# Tuning a nanobody against toluene monooxygenase

The target was a chain from toluene monooxygenase, an enzyme from Pseudomonadota that hydroxylates toluene.

Target sequence: MALFPIIGRFEGDFVPHLCPVDTDDTMPVIAEKVAVHSVARRVPPNPDAQGYEVLVDGEVIAEDRTLGELNLAPLYWVDVRWKRA

Starting nanobody: QVQLVETGGGLVQPGGSLKLSCAASGSSVSEYAMGWYRQAPGKQRELVATMFTSGGTWSEDSVKGRFTISRDNAKNTVYLQMNSLKPEDTAVYYCNAIDTDRNLEEYWGQGTQVTVSS

Co-folded model of the target and the binder:
Amino acid sequence: MALFPIIGRFEGDFVPHLCPVDTDDTMPVIAEKVAVHSVARRVPPNPDAQGYEVLVDGEVIAEDRTLGELNLAPLYWVDVRWKRA
Amino acid sequence: QVQLVETGGGLVQPGGSLKLSCAASGSSVSEYAMGWYRQAPGKQRELVATMFTSGGTWSEDSVKGRFTISRDNAKNTVYLQMNSLKPEDTAVYYCNAIDTDRNLEEYWGQGTQVTVSS
């Protein structure tokens, strides 16, 4: 369990954020840590969404993966969006 | 805008210690993610340690347990305490500030040389 810096951006927000995350965080946990900076601020809430998904290098990452398993460099860009049907 | 000036570098023997300072002016260091980077000759600049705006920290594996980043808001200064120094720590060390709310704008100091040599 260790803090790690990523650059997170929520789809529809034009402001990316440097986000502290934990190496043990799963994708849903990371998504929440990114979304908190955007949803209900520059991005309207979506009550019909079934959660978020996390993308690295344009690829959706399976929800049970942890940050540590991705072996990212510090400050790597991580995109988050509402989960698509 | 924030201006950053590093001090505290020097020549030290292996196993020795140094404490680097990054004095900031223009804005408070508490508003930024503050970082220390280093660049050895012929190598890319690498992030060594970060202090998030919350005060939480991260450090790179090769320095974990040896280097400690800290912040003094009253002096508007960030520090890097470097213990158990090794020759591979020889580099120019740069202080960096990242504005997490304004398009990740970065501000850099001029750097301070650290040389670890017997």

The site spanned the target's strand residues L3, F4, P5, I7 and H17 through P20, along with loop residues F14 through P16, R41, R42, P74 and L75. Numbering runs sequentially along each chain, without an antibody scheme.

Every structure and binding effect here was computed, and none was measured. Each step altered the baseline, the best design up to that point.

## CDR2 and the patch around target P5

The first step was W58L. The binder's W58 had packed against target L3, F4, P5 and P74. In the predictions, the substitution seemed strongly unfavorable to binding, and it was dropped. No reliable pose emerged, perhaps because leucine could not cover the surface that tryptophan's broad ring had spanned.

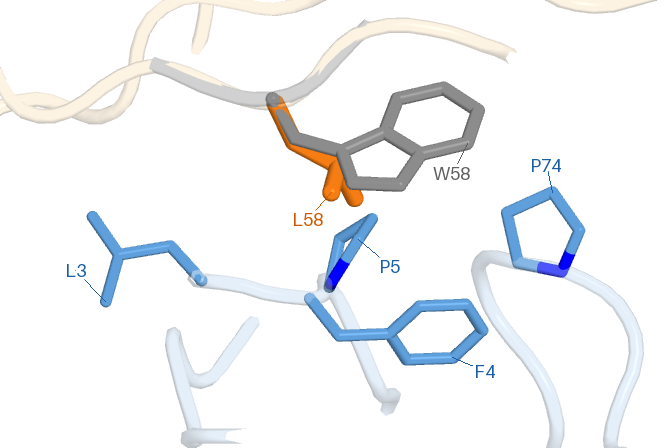
W58L laid onto the earlier pose near target L3, F4, P5 and P74, with the old side chain gray, the new one orange and target residues blue. Dashes in these pictures mark polar contacts in a single prediction; some don't hold up in repeat predictions, and the text doesn't count them.

Next came F52D with I98V. The binder's F52 had rested on target L3, P5, L18 and P20, and its I98 on L18. The predicted binding outlook was very negative, so neither stayed. The variant could not be placed with confidence. Burying a charge in a nonpolar patch is a plausible cause, though the smaller valine may have contributed.

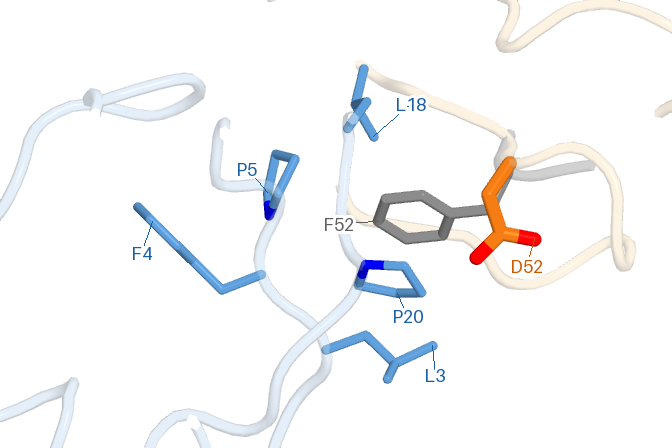
F52D overlaid on the earlier pose, with target L3, F4, P5, L18 and P20.

## CDR3 along the target's H17–L18 strand

L104F replaced a binder leucine that touched target I7, P16, H17 and L18. The edited nanobody was predicted to bind more strongly and became the baseline. F104 kept only I7 and P16, but binder Y37 now met target L75 and binder T50 met P5. The larger ring may have seated the whole nanobody a little differently.

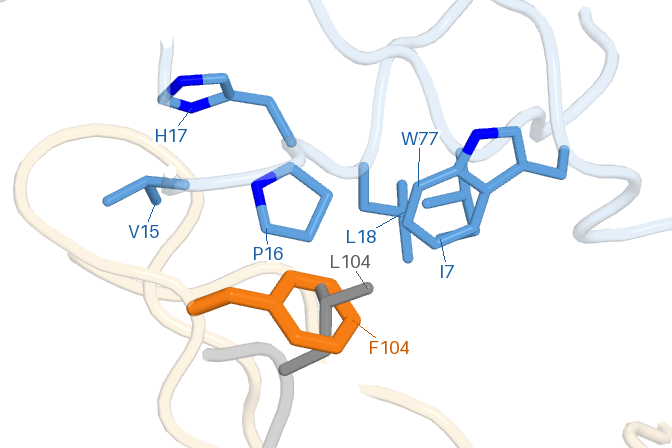
L104F among target I7, V15, P16, H17, L18 and W77.

I98Q put a polar amide where isoleucine had leaned on target L18. Predicted affinity probably sank below the baseline, and isoleucine stayed. Q98 still reached L18, and binder D101 gained a hydrogen bond to target H37, but F104 lost target I7. A hydrocarbon side chain likely suited the nonpolar L18 better.

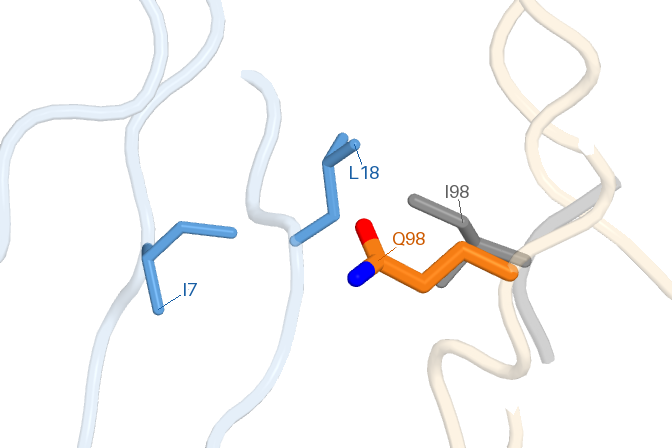
I98Q beside target I7 and L18.

T100D changed a threonine that packed on target L18 and made backbone hydrogen bonds to target H17 and H37. It appeared highly favorable to modelled binding and was carried forward. D100 kept the backbone bond to H17, packed against that histidine and hydrogen-bonded to the backbone of L18. Binder D101 also gained a backbone bond to target R42. A carboxylate accepts hydrogen bonds well, and may have pinned the loop to the strand.

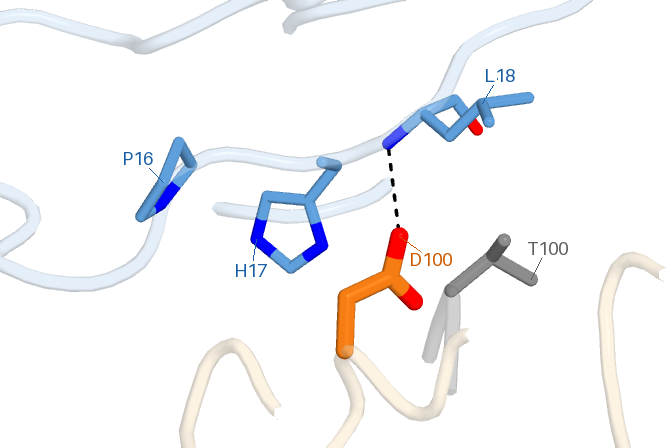
T100D with target P16, H17 and L18.

## The CDR3 tip and target V15, R41 and R42

N103L replaced an asparagine that only grazed target V15. The computed outlook was likely negative, and the baseline stood. L103 did pack on V15, but the bonds from binder D100 to target L18 and from D101 to R42 disappeared. Here, the new contact seemed to cost the loop its fit.

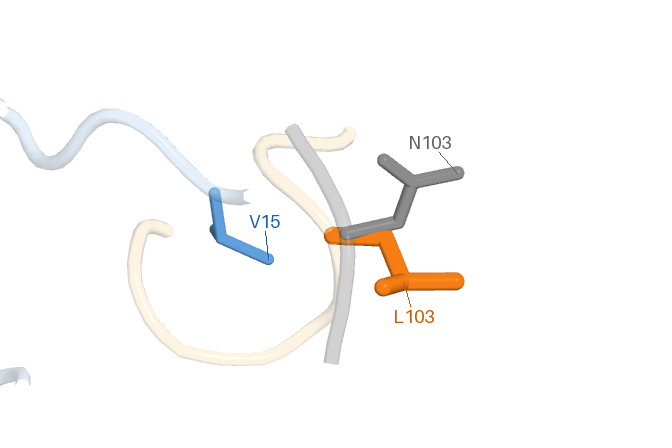
N103L next to target V15.

R102L removed an arginine that had brushed target F14 and V15. This nanobody was expected to bind about as strongly as before, and the substitution was not kept. L102 made a backbone hydrogen bond to target R42, which needs no particular side chain. The arginine had apparently contributed little.

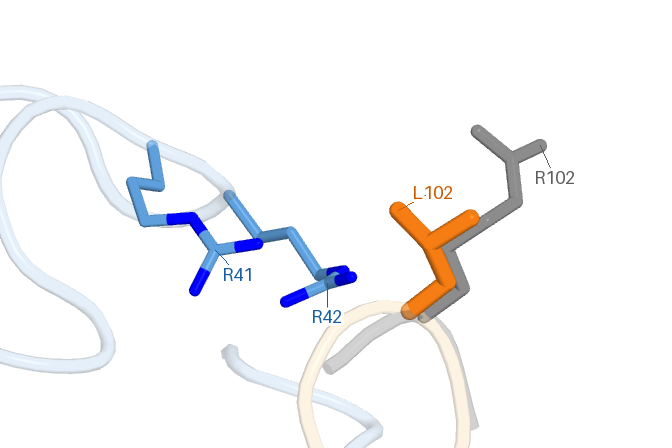
R102L near target R41 and R42.

## The CDR loops and their margins

T53I altered a CDR2 residue with no lasting target contact. The variant's computed affinity fell below the baseline, so it was set aside. I53 made no steady contact either, while binder D101 lost its bond to target R42. The contacts did not explain that distant effect.

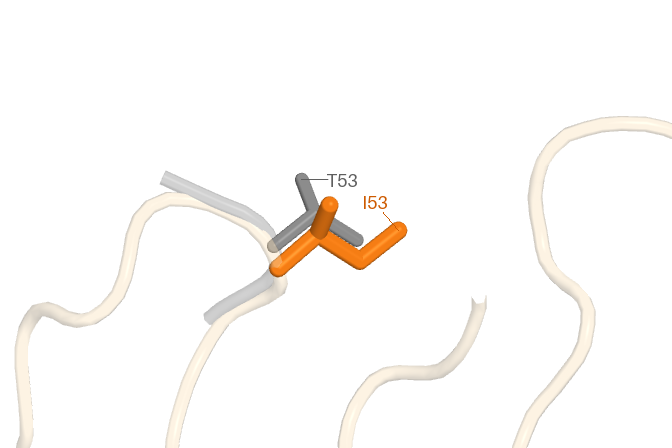
T53I, with no target residue close enough to draw.

T57Y and D100W came together. Binder T57 had skimmed target L3, while D100 held H17 and the L18 backbone. The pair looked strongly unfavorable to predicted binding and was discarded. No dependable pose was found. Tryptophan may have crowded the strand, but its effect could not be separated from the tyrosine's.

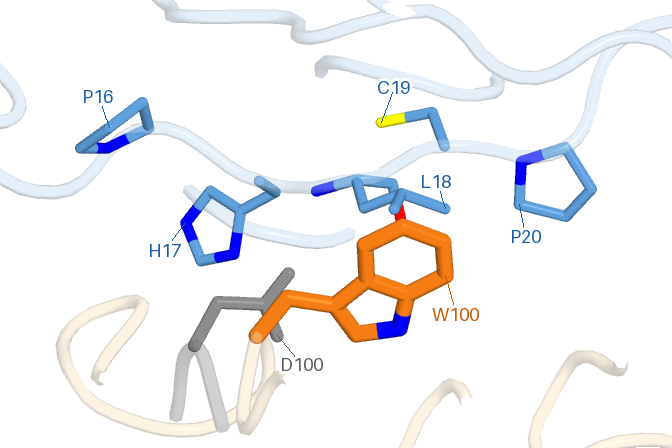
D100W superimposed on the earlier pose, with target P16, H17, L18, C19 and P20.

E31S with D99R replaced acidic residues in CDR1 and CDR3, neither in steady contact with the target. The modelled outlook was very negative, and both were rejected. The new residues also stayed clear, and the bond from binder D101 to target R42 vanished. Added positive charge may have suited the target's arginines poorly, or the loop may have shifted; the contacts left this open.

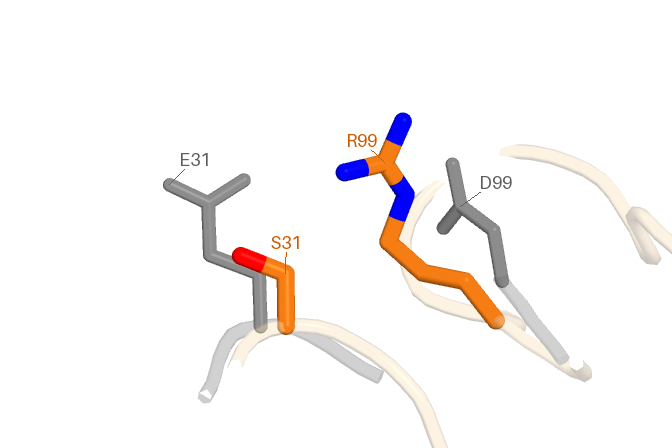
E31S and D99R, with no target residue near enough to show.

## The contact faces of CDR3 and CDR2

D101F was paired with F104I. Binder D101 had formed a salt bridge with target R41 and a backbone bond to R42, and F104 had packed on I7 and P16. So edited, the nanobody was predicted to bind much less strongly, and the baseline held. F101 lay against R41 and made a backbone bond to H17, I104 moved to V15, and D100 lost its hold on H17 and L18. The loop apparently rearranged, through either substitution or both.

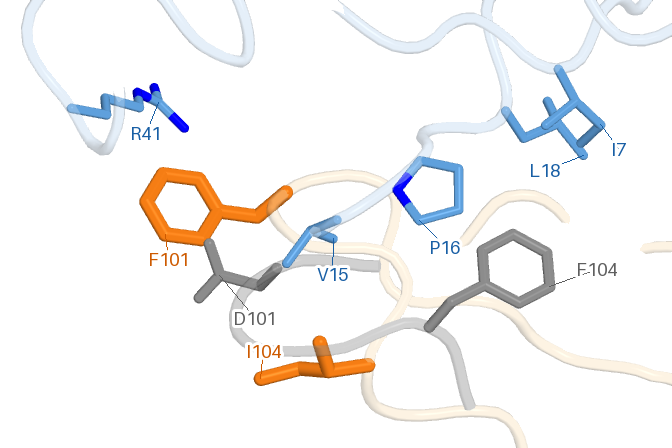
D101F and F104I with target I7, V15, P16, L18 and R41.

F52M with W58Y changed both CDR2 aromatics, which together covered target L3, F4, P5, L18, P20 and P74. Predicted affinity dropped far below the baseline, and the originals stayed. The pose became uncertain, suggesting that flexible methionine, the smaller tyrosine or both fitted this patch poorly.

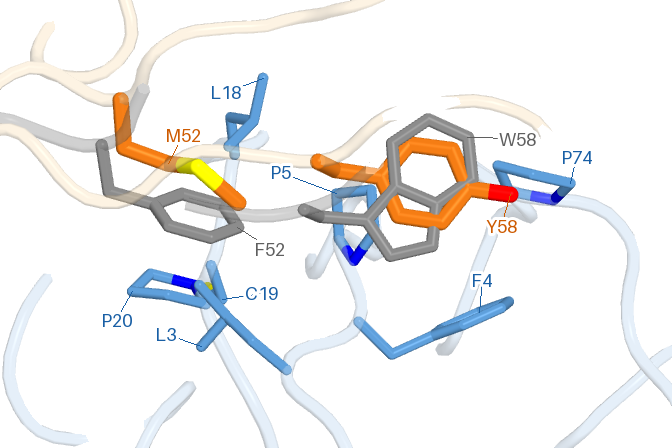
F52M and W58Y laid onto the earlier pose by target L3, F4, P5, L18, C19, P20 and P74.

D100A trimmed the aspartate that engaged target H17 and the L18 backbone. It seemed very unfavorable to computed binding and went no further. A100 made only glancing contact with those residues, and binder D101 lost its links to both R41 and R42. This supported the idea that aspartate had organized the loop.

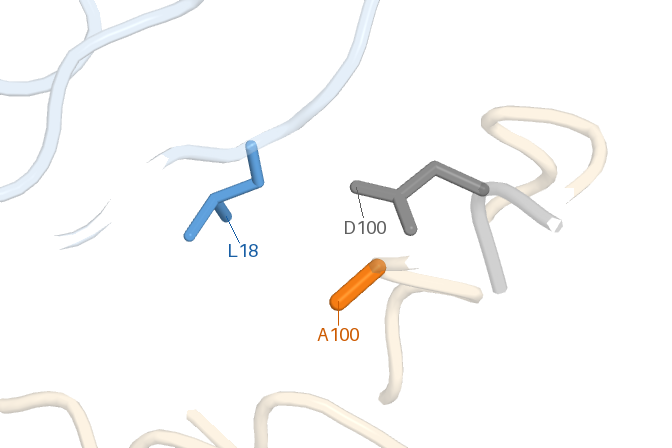
D100A near target L18, with the old binder laid onto the new pose.

F52Y and F104Y each added a hydroxyl to a binder ring, the first on target L3, P5, L18 and P20, the second on I7 and P16. The predicted outlook was strongly negative, so both phenylalanines remained. No convincing pose formed. At least one of these nonpolar surfaces may have lacked room or a partner for a hydroxyl.

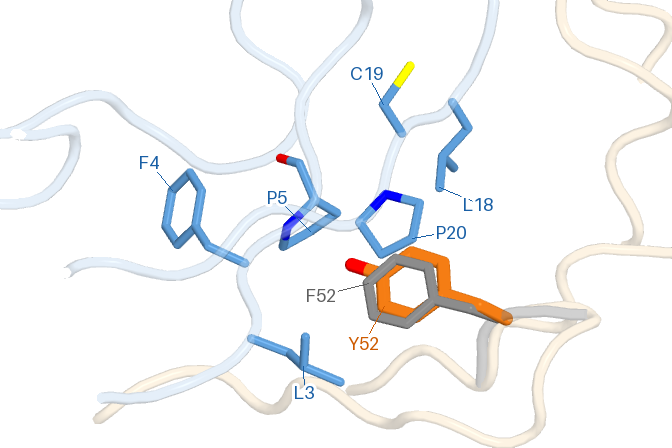
F52Y overlaid on the earlier pose, with target L3, F4, P5, L18, C19 and P20.

D100S put a small, neutral hydrogen bonder in place of the aspartate on target H17 and L18. The variant was expected to bind less strongly and was not adopted. S100 preserved aspartate's contacts and also packed on L18, but binder D101 lost its bond to R42. Serine's smaller penalty than alanine's suggested that hydrogen bonding mattered, with the carboxylate's charge or shape adding something more.

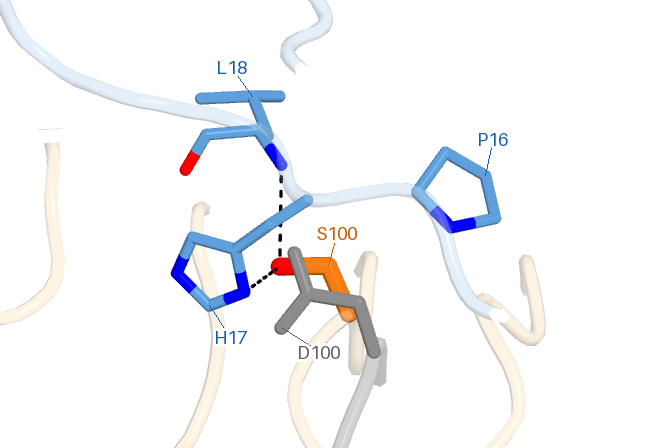
D100S alongside target P16, H17 and L18.

T50L was combined with N103L. Binder T50 had packed on target P5, and N103 had only grazed V15. The variant's predicted affinity rose above the baseline, and both substitutions were kept. L50 bridged P5 and L18, and binder I98 regained contact with L18. L103 merely brushed F14 and V15, and D101 lost its bond to R42. Since N103L alone had hurt this same baseline, fuller nonpolar packing by L50 was the likelier source of the gain, though T50L was never tried alone.

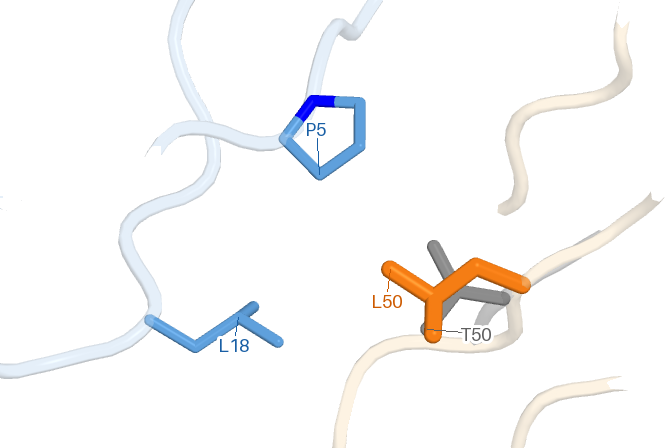
T50L with target P5 and L18.

## What this target wants

The best design carried T50L, T100D, N103L and L104F. It had a confidently modelled interface and was predicted to bind far better than the starting nanobody.

Final nanobody: QVQLVETGGGLVQPGGSLKLSCAASGSSVSEYAMGWYRQAPGKQRELVALMFTSGGTWSEDSVKGRFTISRDNAKNTVYLQMNSLKPEDTAVYYCNAIDDDRLFEEYWGQGTQVTVSS

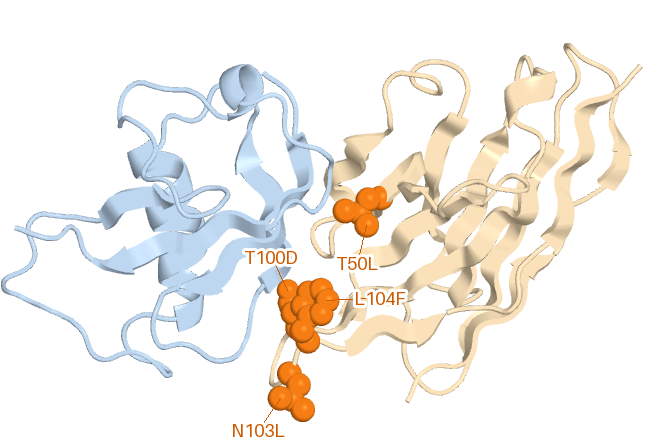
The final complex, with the target pale blue, the binder pale orange and side chains that differ from the start as orange spheres.

The predictions favored nonpolar cover over the target's P5 and L18. Binder W58 and F52 supplied aromatic rings, L50 and I98 added aliphatic packing, and A33 on target L18 and L47 on L75 completed the surface. Phenylalanine was preferred at binder position 104, against target I7 and P16.

At the target's H17–L18 backbone, they favored aspartate at binder position 100 over threonine, serine or alanine. The neighboring D101 ended with a backbone bond to target R41, while its bond to R42 proved dispensable. Position 102 tolerated leucine, and leucine at 103 showed no benefit alone.

The predictions argued against shrinking W58 or making position 98 polar. Paired substitutions also counselled caution about charges or hydroxyls on the nonpolar patches, bulk at positions 100 and 101, and added positive charge. Even residues that never held the target, such as binder T53, were not always free to change.